The target is a DUF177 domain-containing protein from Lentisphaerota.

Target sequence: MIKIFTSRITYDGIIVEGEEPSEIFELDNERGLIAASPLKYKLKITPINGGYLATGSAEAIFELICDKCLAHFKERVKNSDICHLYENYHASELDLTEDIREDILILLPHRFMCSESCKGICFKCGTNLNIKQCSCHDTEKPDSVWNELNNLKI

Starting nanobody, numbered sequentially along the chain: QVQLQESGGGLVQAGGSLRLSCAASGRLYLIQETGWFRQAPGKEREFVAAISKFGDNTYDADSVKGRFAISRDNAKNTVYLQMNSLKPEDTAVYYCAAMVALPVGGGFELALYWGQGTQVTVSS

Predicted starting complex, target first:
């Protein structure tokens, strides 16, 4: 949880710096987002008329599953342009947790690729083509793999 | 674990249209392609159409070419089958299927995971 008592925020502002356990990301495994480092952050919180302005940076390292070859790889995600305005804020605690979490997650790509040159897996035999070549040929109709798998009746 | 849920089936007159949906959940990163099969009464299940993981490639059976279009919405993890110019011969249970890559040793085995099916009935 990234929380600060508002009584600690002086006229000149305050700098909050720390780490949060990776549970802050609320990861599910549907998309191939399988692990994260702690969320590291450094934020400046300044009072404004009727509220607060939070600025700064955050970063984490994610372990991802390549969408093409299914290999695990790591990706550093850093947001150096954090800027949140909290208007009409009168609670005794400022909770930044959701906003900082989303500032990192929004930077993740829509496709997870281990490299731009990733060759993926062979749809006929399942071989990871980045590791070795397979003897399968592209002369078959695109639906032939589907029909072969359907004939296995599992 | 991958789960598939079909919807959008029903009764339609010949020449009409229906749009089937297949929502996926579970370990979606294992899915390589998603497709549709159909099974008419007394017939074997037959391939209809498939779409690649990112939507880059689509494939149609000859019997539906030009009439059916497969597409996907990656934000909703949903694959669609737009069925136009429907004929009584298109009457079948339509099954969504996912081609899944399962880790085995240093490689992968491909397998199909199936939905429960949705009925499409085309009346004359």
């Amino acid at each position: 949880m990234i929380k600060i008592f508002t009584s600690r925020i002086t006229y000149d502002g305050i700098i909050v710096e720390g780490e949060e356990p990776s549970e802050i990301f609320e990861l599910d495994n549907e998309r191939g987002l399988i692990a994260a480092s702690p969320l590291k952050y450094k934020l400046k919180i300044t009072p404004i008329n009727g509220g607060y302005l939070a600025t700064g940076s955050a970063e984490a390292i994610f372990e991802l599953i390549c969408d093409k070859c299914l290999a695990h790889f790591k990706e550093r995600v850093k947001n150096s342009d954090i800027c949140h305005l909290y208007e009409n804020y009168h609670a005794s605690e400022l909770d930044l947790t959701e906003d900082i979490r989303e500032d990192i997650l929004i930077l993740l790509p829509h496709r997870f690729m281990c490299s731009e040159s990733c060759k993926g897996i062979c749809f006929k035999c399942g071989t990871n083509l980045n590791i070795k070549q397979c003897s399968c040929h592209d002369t078959e109709k695109p639906d032939s793999v589907w029909n072969e798998l359907n004939n296995l009746k599992i | 674990q991958v789960q598939l849920q079909e919807s959008g089936g029903g009764l339609v007159q010949a020449g009409g249209s229906l749009r089937l949906s297949c929502a996926a959940s579970g370990r979606l990163y294992l899915i390589q392609e998603t497709g549709w099969f159909r099974q008419a009464p007394g017939k074997e299940r037959e391939f209809v159409a498939a779409i690649s993981k990112f939507g880059d490639n689509t494939y149609d059976a000859d019997s539906v070419k030009g009439r059916f279009a497969i597409s996907r919405d990656n934000a909703k993890n949903t694959v669609y089958l737009q069925m136009n110019s429907l004929k009584p011969e298109d009457t079948a249970v339509y099954y969504c299927a996912a081609m899944v890559a399962l880790p085995v040793g240093g490689g992968f085995e491909l397998a199909l995971y199936w939905g429960q099916g949705t009925q499409v009935t085309v009346s004359s």

All structures and effects described here are computed, drawn from comparisons of predicted complexes and not from measurement.

## Variant 1: L28Q+F54L

Binder Leu28, in CDR1, packs against target Glu30 and shares a backbone hydrogen bond with it, while Phe54, in CDR2, lies against target Asp67 and Arg111. The modelled interaction gets much weaker, and the starting sequence remains the working design. No reliable binding mode emerges. Either change could cost packing, one by adding polarity and the other by removing a flat ring.

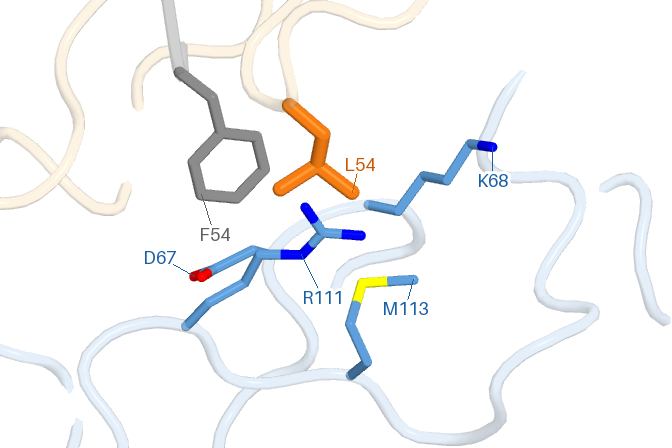
F54L near target Asp67, Lys68, Arg111 and Met113, with the old side chain gray, the new one orange and target residues blue. Dashes in these pictures mark polar contacts in a single prediction; the description keeps to bonds found in a majority of the models.

## Variant 2: G26L

The backbone of CDR1 Gly26 hydrogen-bonds to target Glu30. Computed binding goes down with leucine, and the change is dropped. The nanobody's placement becomes uncertain. Glycine may permit a backbone shape or close approach that a side chain obstructs.

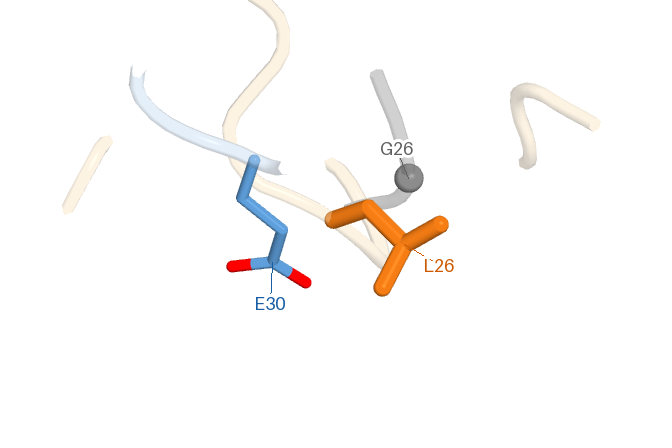
G26L beside target Glu30, with the variant laid onto the earlier design's pose.

## Variant 3: Y29T

Tyr29 of CDR1 packs against target Arg31, Gly32 and Ile65, and its backbone bonds to that of Glu30. Threonine is computed to be highly unfavorable and is not kept. The complex has no dependable geometry, probably because a short, branched side chain cannot cover the surface that the ring spans.

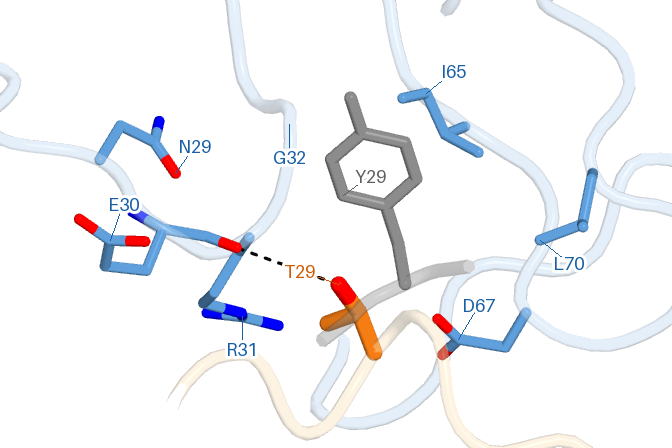
Y29T among target residues including Glu30, Arg31, Gly32 and Ile65.

## Variant 4: Q32M+A111G

CDR1 Gln32 rests on target Ile121 and Phe123, and CDR3 Ala111 has no consistent target contact. The modelled interaction gets stronger, so this variant becomes the working design.

Met32 keeps both neighbors and adds target Leu70, while Gly111 just brushes target Leu149 and Ile154. Binder Phe54 also picks up target Met113. Methionine plausibly suits this hydrophobic patch better than a polar amide, although its effect cannot be separated from that of the glycine.

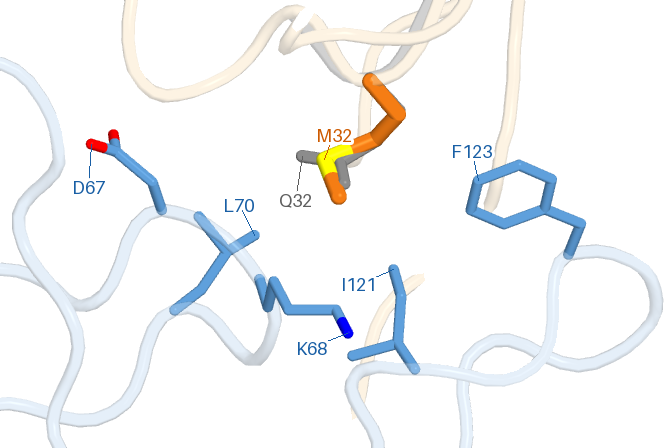
Q32M with target residues including Leu70, Ile121 and Phe123.

## Variant 5: G107Y+F108Y

In CDR3 of the working design, Gly107 makes no lasting contact and Phe108 packs against target Leu70. The pair is expected to help, and both tyrosines are carried forward.

Tyr108 packs against target Leu70, Ile121, Gly126 and Asn128, hydrogen-bonds to the Cys69 backbone and forms a backbone-to-backbone bond with Gly126. Tyr107 only grazes target Gly126, and binder Met99 loses target Val145. The contacts suggest that a ring with a hydroxyl anchors position 108, but neither change is tested alone.

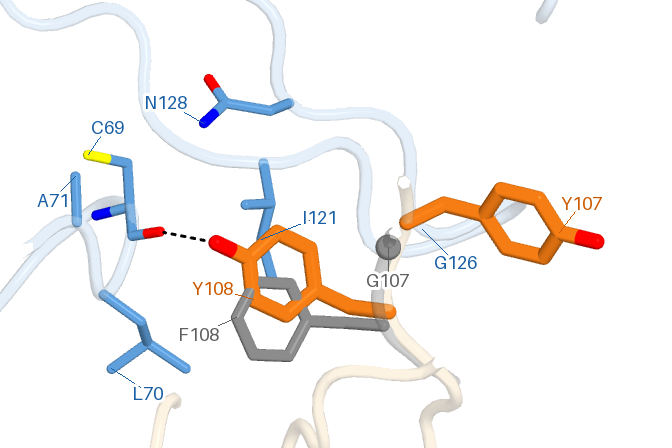
F108Y and G107Y near target Cys69, Leu70, Ile121, Gly126 and Asn128.

## Variant 6: D56I+Y59L

In CDR2, Asp56 forms a salt bridge with target Arg111, and Tyr59 packs against target Pro142. Computed binding drops sharply, and neither change is retained.

Ile56 makes no stable contact, whereas Leu59 touches target Pro142 and Asp143, and binder Met99 regains target Val145. The lost charge pair is the likeliest cause, though removing the ring at 59 may contribute.

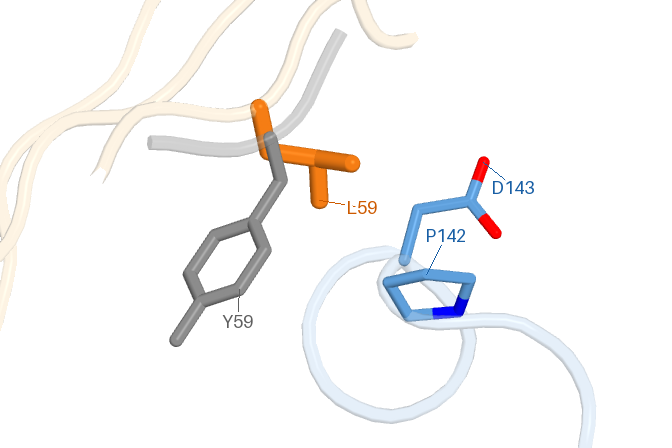
Y59L beside target Pro142 and Asp143.

## Variant 7: L110F

CDR3 Leu110 sits against target Phe123 and Leu149. With phenylalanine, computed binding is essentially unchanged, so leucine stays. The ring keeps both neighbors and adds target Ile121, Cys122 and Gly126, and binder Met99 again reaches target Val145. The site appears to accept either hydrophobic residue, and the contacts do not explain why wider coverage brings no gain.

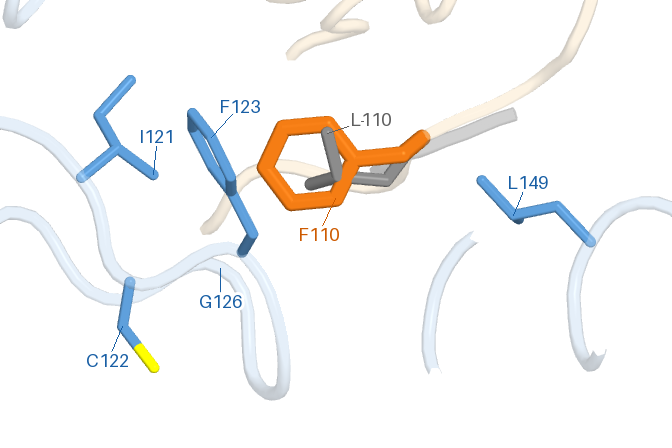
L110F with target Ile121, Cys122, Phe123, Gly126 and Leu149.

## Variant 8: A50Y

Ala50 of CDR2 packs against target Trp146. Tyrosine is computed to be favorable and joins the working design.

Tyr50 touches target Pro142 as well as Trp146. Elsewhere, binder Tyr29 gains target Asn29 and binder Tyr59 gains target Asp143. Proline and tryptophan both pack well against aromatic rings, so the tyrosine probably fills space that alanine leaves open.

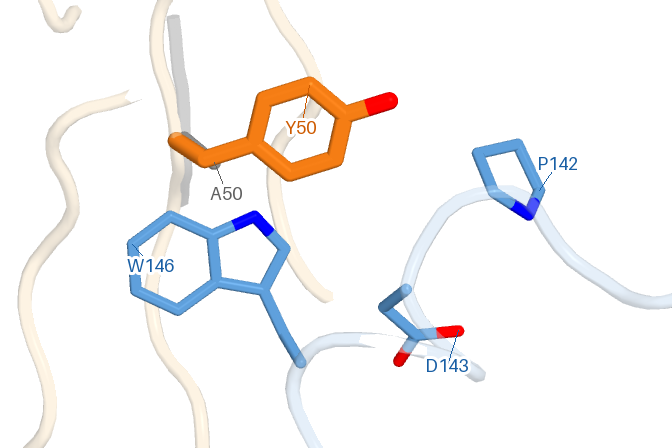
A50Y near target Pro142, Asp143 and Trp146.

## Variant 9: G26Y+Y50W

Binder Gly26 bonds through its backbone to target Glu30, and Tyr50 covers target Pro142 and Trp146. The changes are expected to hurt badly and are discarded. No well-defined complex is predicted. Replacing Gly26 is already unfavorable in variant 2, and tryptophan may also be too bulky at 50, but this pair cannot establish that.

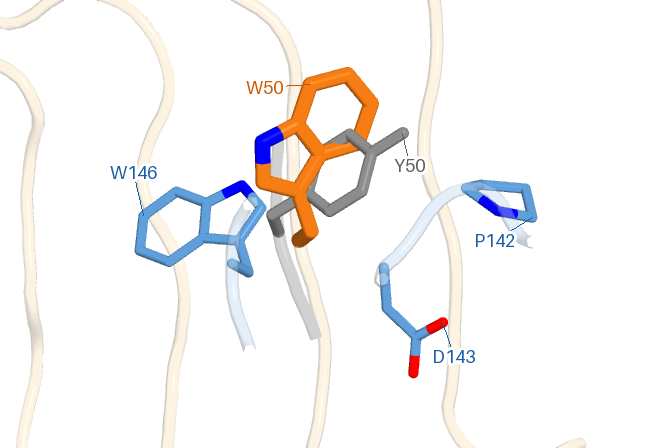
Y50W near target Pro142, Asp143 and Trp146, with the variant laid onto the earlier design's pose.

## Variant 10: G35N+Y50R

CDR1 Gly35 makes marginal contact with target Trp146, which binder Tyr50 packs against along with Pro142. The modelled interaction becomes far weaker, leaving the working design as it is.

Asn35 skims target Pro142 and Trp146, and Arg50 only brushes the target from Thr139 to Pro142. Binder Glu33 loses its packing and hydrogen bond with Trp146, Gly26 loses its bond to target Glu30, and Leu110 meets target Lys124. Such scattered effects suggest that the nanobody shifts, perhaps through crowding at 35 or loss of the ring at 50.

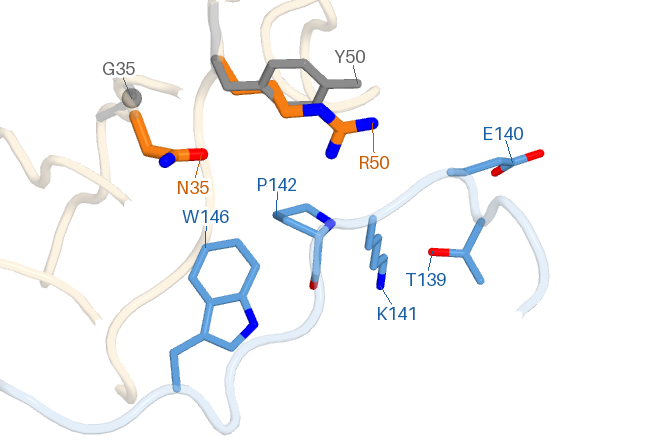
Y50R and G35N near target Thr139, Glu140, Lys141, Pro142 and Trp146, with the old binder laid onto the new pose.

## Variant 11: A101N+Y108A

In CDR3, Ala101 lightly touches target Leu70 and Ile121. Tyr108 packs against both, as well as Gly126 and Asn128, and bonds to the Cys69 and Gly126 backbones. Computed binding falls steeply, and the variant is set aside. Its orientation on the target is unresolved. Alanine removes the ring and hydroxyl, a likely major cost, while asparagine puts a polar group beside hydrophobic residues.

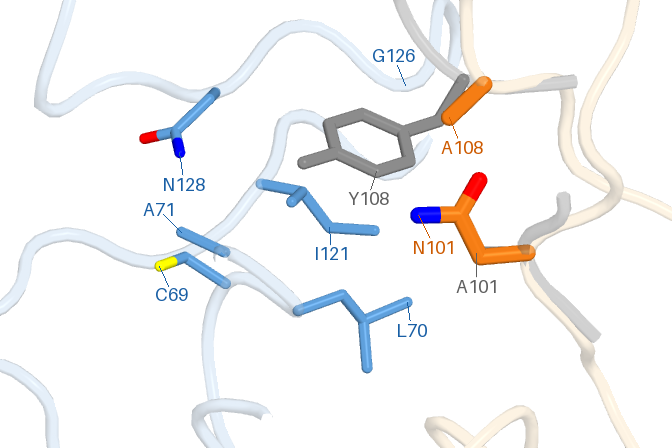
Y108A and A101N near target Cys69, Leu70, Ile121, Gly126 and Asn128.

## Variant 12: Y59F+A101H

Binder Tyr59 lies against target Pro142 and Asp143, and Ala101 sits at the edge of target Leu70 and Ile121. This combination is computed to be strongly unfavorable and is not adopted. It yields no trustworthy pose. Since Y59F removes only a hydroxyl, crowding by histidine is a plausible cause, though a role for that hydroxyl cannot be excluded.

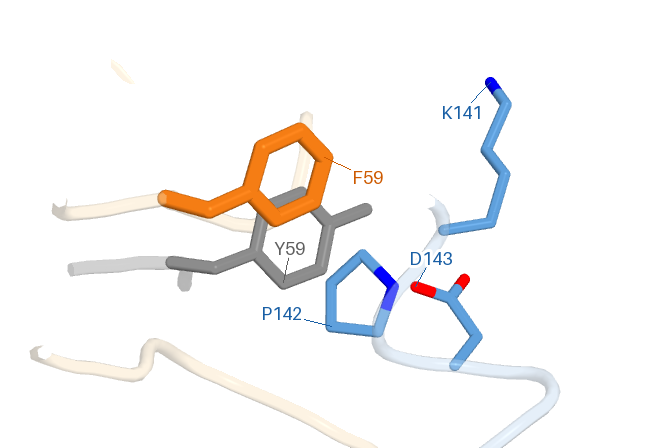
Y59F beside target Lys141, Pro142 and Asp143.

## Variant 13: F54Y+Y107F

Binder Phe54 packs against target Asp67 and Arg111, while Tyr107 grazes target Cys125 and Gly126. The modelled interaction gets weaker, so both residues stay as they are.

Tyr54 keeps the packing and hydrogen-bonds to Asp67, and Phe107 remains peripheral, also brushing target Thr127. However, the salt bridge from binder Asp56 to target Arg111 disappears, as in variant 6. The new hydrogen bond may not repay that loss, although the change at 107 could also matter.

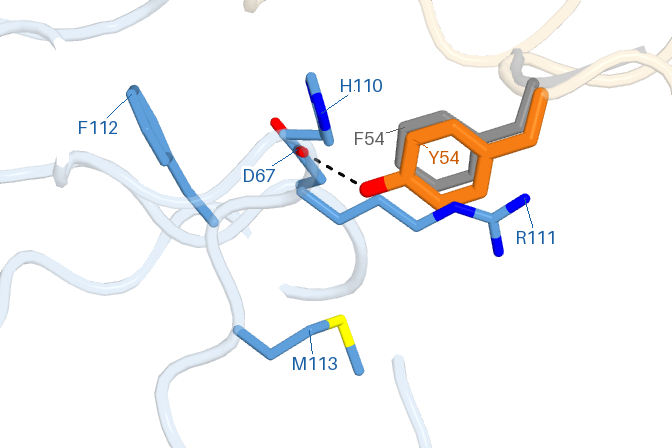
F54Y with target residues including Asp67, Arg111 and Met113.

## Variant 14: L30I+T34M

In CDR1, Leu30 has slight contact with target Leu70, and Thr34 with target Trp146. The pair is expected to hurt severely and is dropped. The nanobody finds no settled position. Such light contacts do not account for the result; these residues may instead support the shape of the loop.

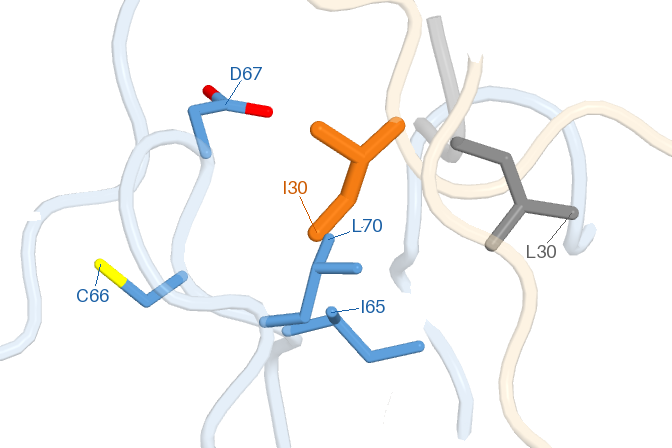
L30I near target Ile65, Cys66, Asp67 and Leu70, with the variant laid onto the earlier design's pose.

## Variant 15: M32R+E33M

CDR1 Met32 packs against target Leu70 and Phe123. Its neighbor Glu33 touches target Phe123 and Trp146 and hydrogen-bonds to the latter. Computed binding goes down by a wide margin, and the working design stands. No convincing complex forms in the prediction. Arginine brings charge to a hydrophobic patch and methionine gives up the carboxylate, so either could be responsible.

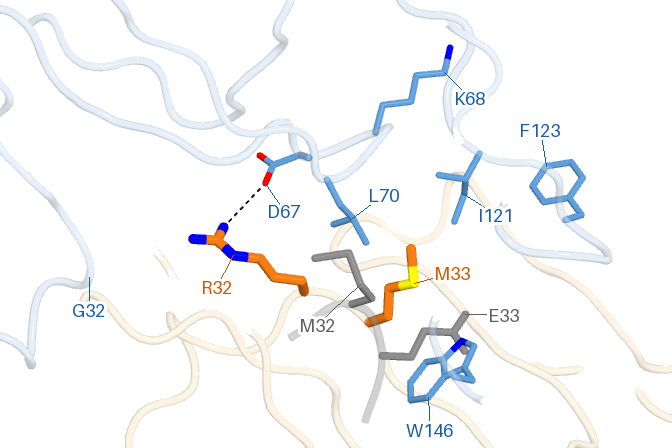
M32R and E33M among target residues including Leu70, Ile121, Phe123 and Trp146.

## Variant 16: L28S

Binder Leu28 holds target Glu30 through packing and a backbone hydrogen bond. With serine, the modelled interaction is much weaker, and leucine is retained.

Ser28 keeps only faint contact with Glu30. Binder Gly26 and Tyr29 also lose their backbone bonds to it, and Tyr29 leaves target Asn29. Leucine's nonpolar bulk seems to hold this whole stretch of CDR1 in place, a reading that also fits the glutamine in variant 1.

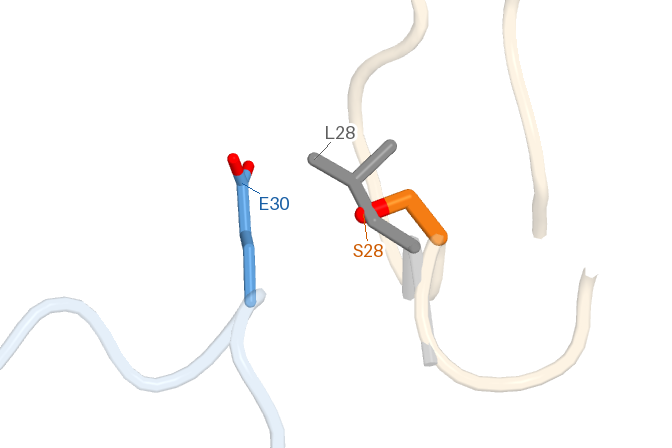
L28S beside target Glu30.

## Variant 17: L30D+Y107N

Binder Leu30 just reaches target Leu70, and Tyr107 skims target Cys125 and Gly126. The changes are computed to be very unfavorable, and neither is kept. The binding mode is left undetermined. Aspartate near target Leu70 and Asp67 may be poorly accommodated, but even isoleucine at 30 accompanies a large loss, so loop shape is another possible explanation.

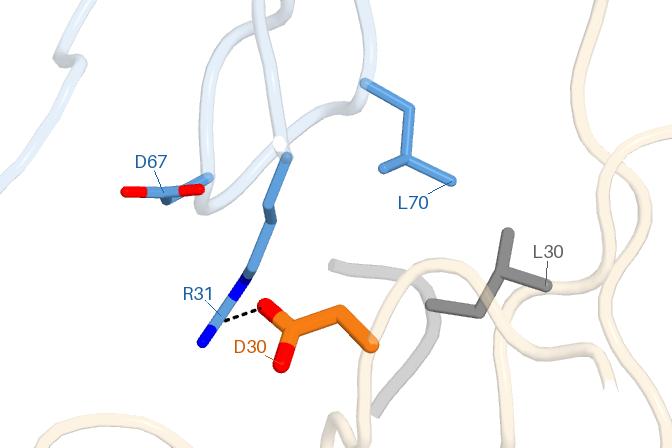
L30D near target Arg31, Asp67 and Leu70.

## Variant 18: G26A+Y108E

Binder Gly26 bonds to target Glu30. Tyr108 covers target Leu70, Ile121, Gly126 and Asn128 and bonds to the Cys69 and Gly126 backbones. Computed binding goes far down, and the variant is discarded. No credible placement is found. Glutamate trades the ring for a charge beside hydrophobic residues, and even alanine may disturb the backbone at 26; their shares are unknown.

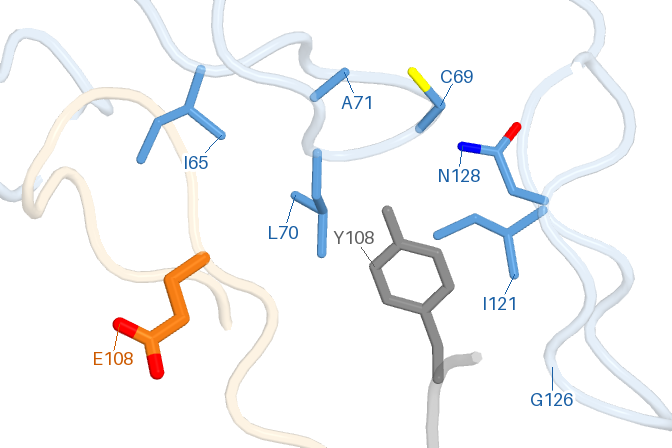
Y108E near target Cys69, Leu70, Ile121, Gly126 and Asn128, with the variant laid onto the earlier design's pose.

## Final design

The best design is variant 8, which carries Q32M+A50Y+G107Y+F108Y+A111G. Its modelled interaction is much stronger than that of the starting nanobody, and its interface is predicted with moderate confidence.

Final sequence: QVQLQESGGGLVQAGGSLRLSCAASGRLYLIMETGWFRQAPGKEREFVAYISKFGDNTYDADSVKGRFAISRDNAKNTVYLQMNSLKPEDTAVYYCAAMVALPVGGYYELGLYWGQGTQVTVSS

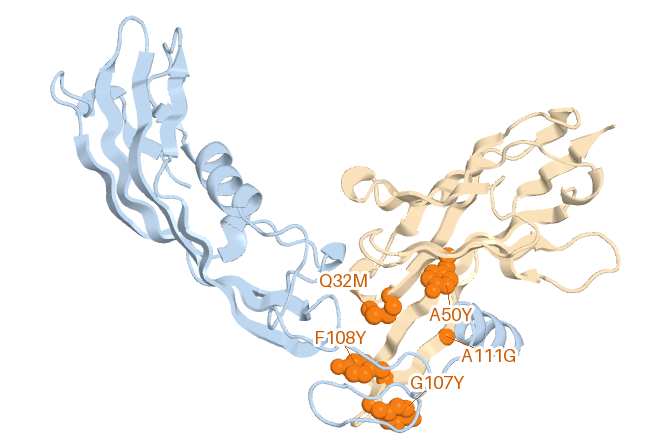
The final complex, with the target pale blue, the binder pale orange and side chains that differ from the start shown as orange spheres.

## What the predictions favor

Around target Leu70, Ile121 and Phe123, the predictions favor uncharged, largely hydrophobic side chains: methionine at binder position 32, leucine or phenylalanine at 110, and tyrosine at 108, which also bonds to the target backbone. Near target Pro142 and Trp146, they favor tyrosine over alanine at 50. Binder Glu33 hydrogen-bonds to Trp146, and Phe37, Phe47, Met99 and Leu112 pack around it, though these nonpolar residues are untested.

At target Glu30 and its neighbors, the predictions favor keeping binder Gly26, Leu28 and Tyr29, since a single replacement at each lowers computed binding. At target Asp67 and Arg111, the preferred design has binder Phe54 between salt bridges from Lys53 (untested) and Asp56, and both variants that lose the Asp56 bridge fare worse.

The predictions argue against adding a side chain at 26 or shrinking 28 or 29. Less certainly, because the evidence comes from paired changes, they disfavor charge at 32, 50 or 108, larger polar residues at 35 or 101, and replacement of Leu30 or Tyr59. Extra contacts alone do not ensure better computed binding.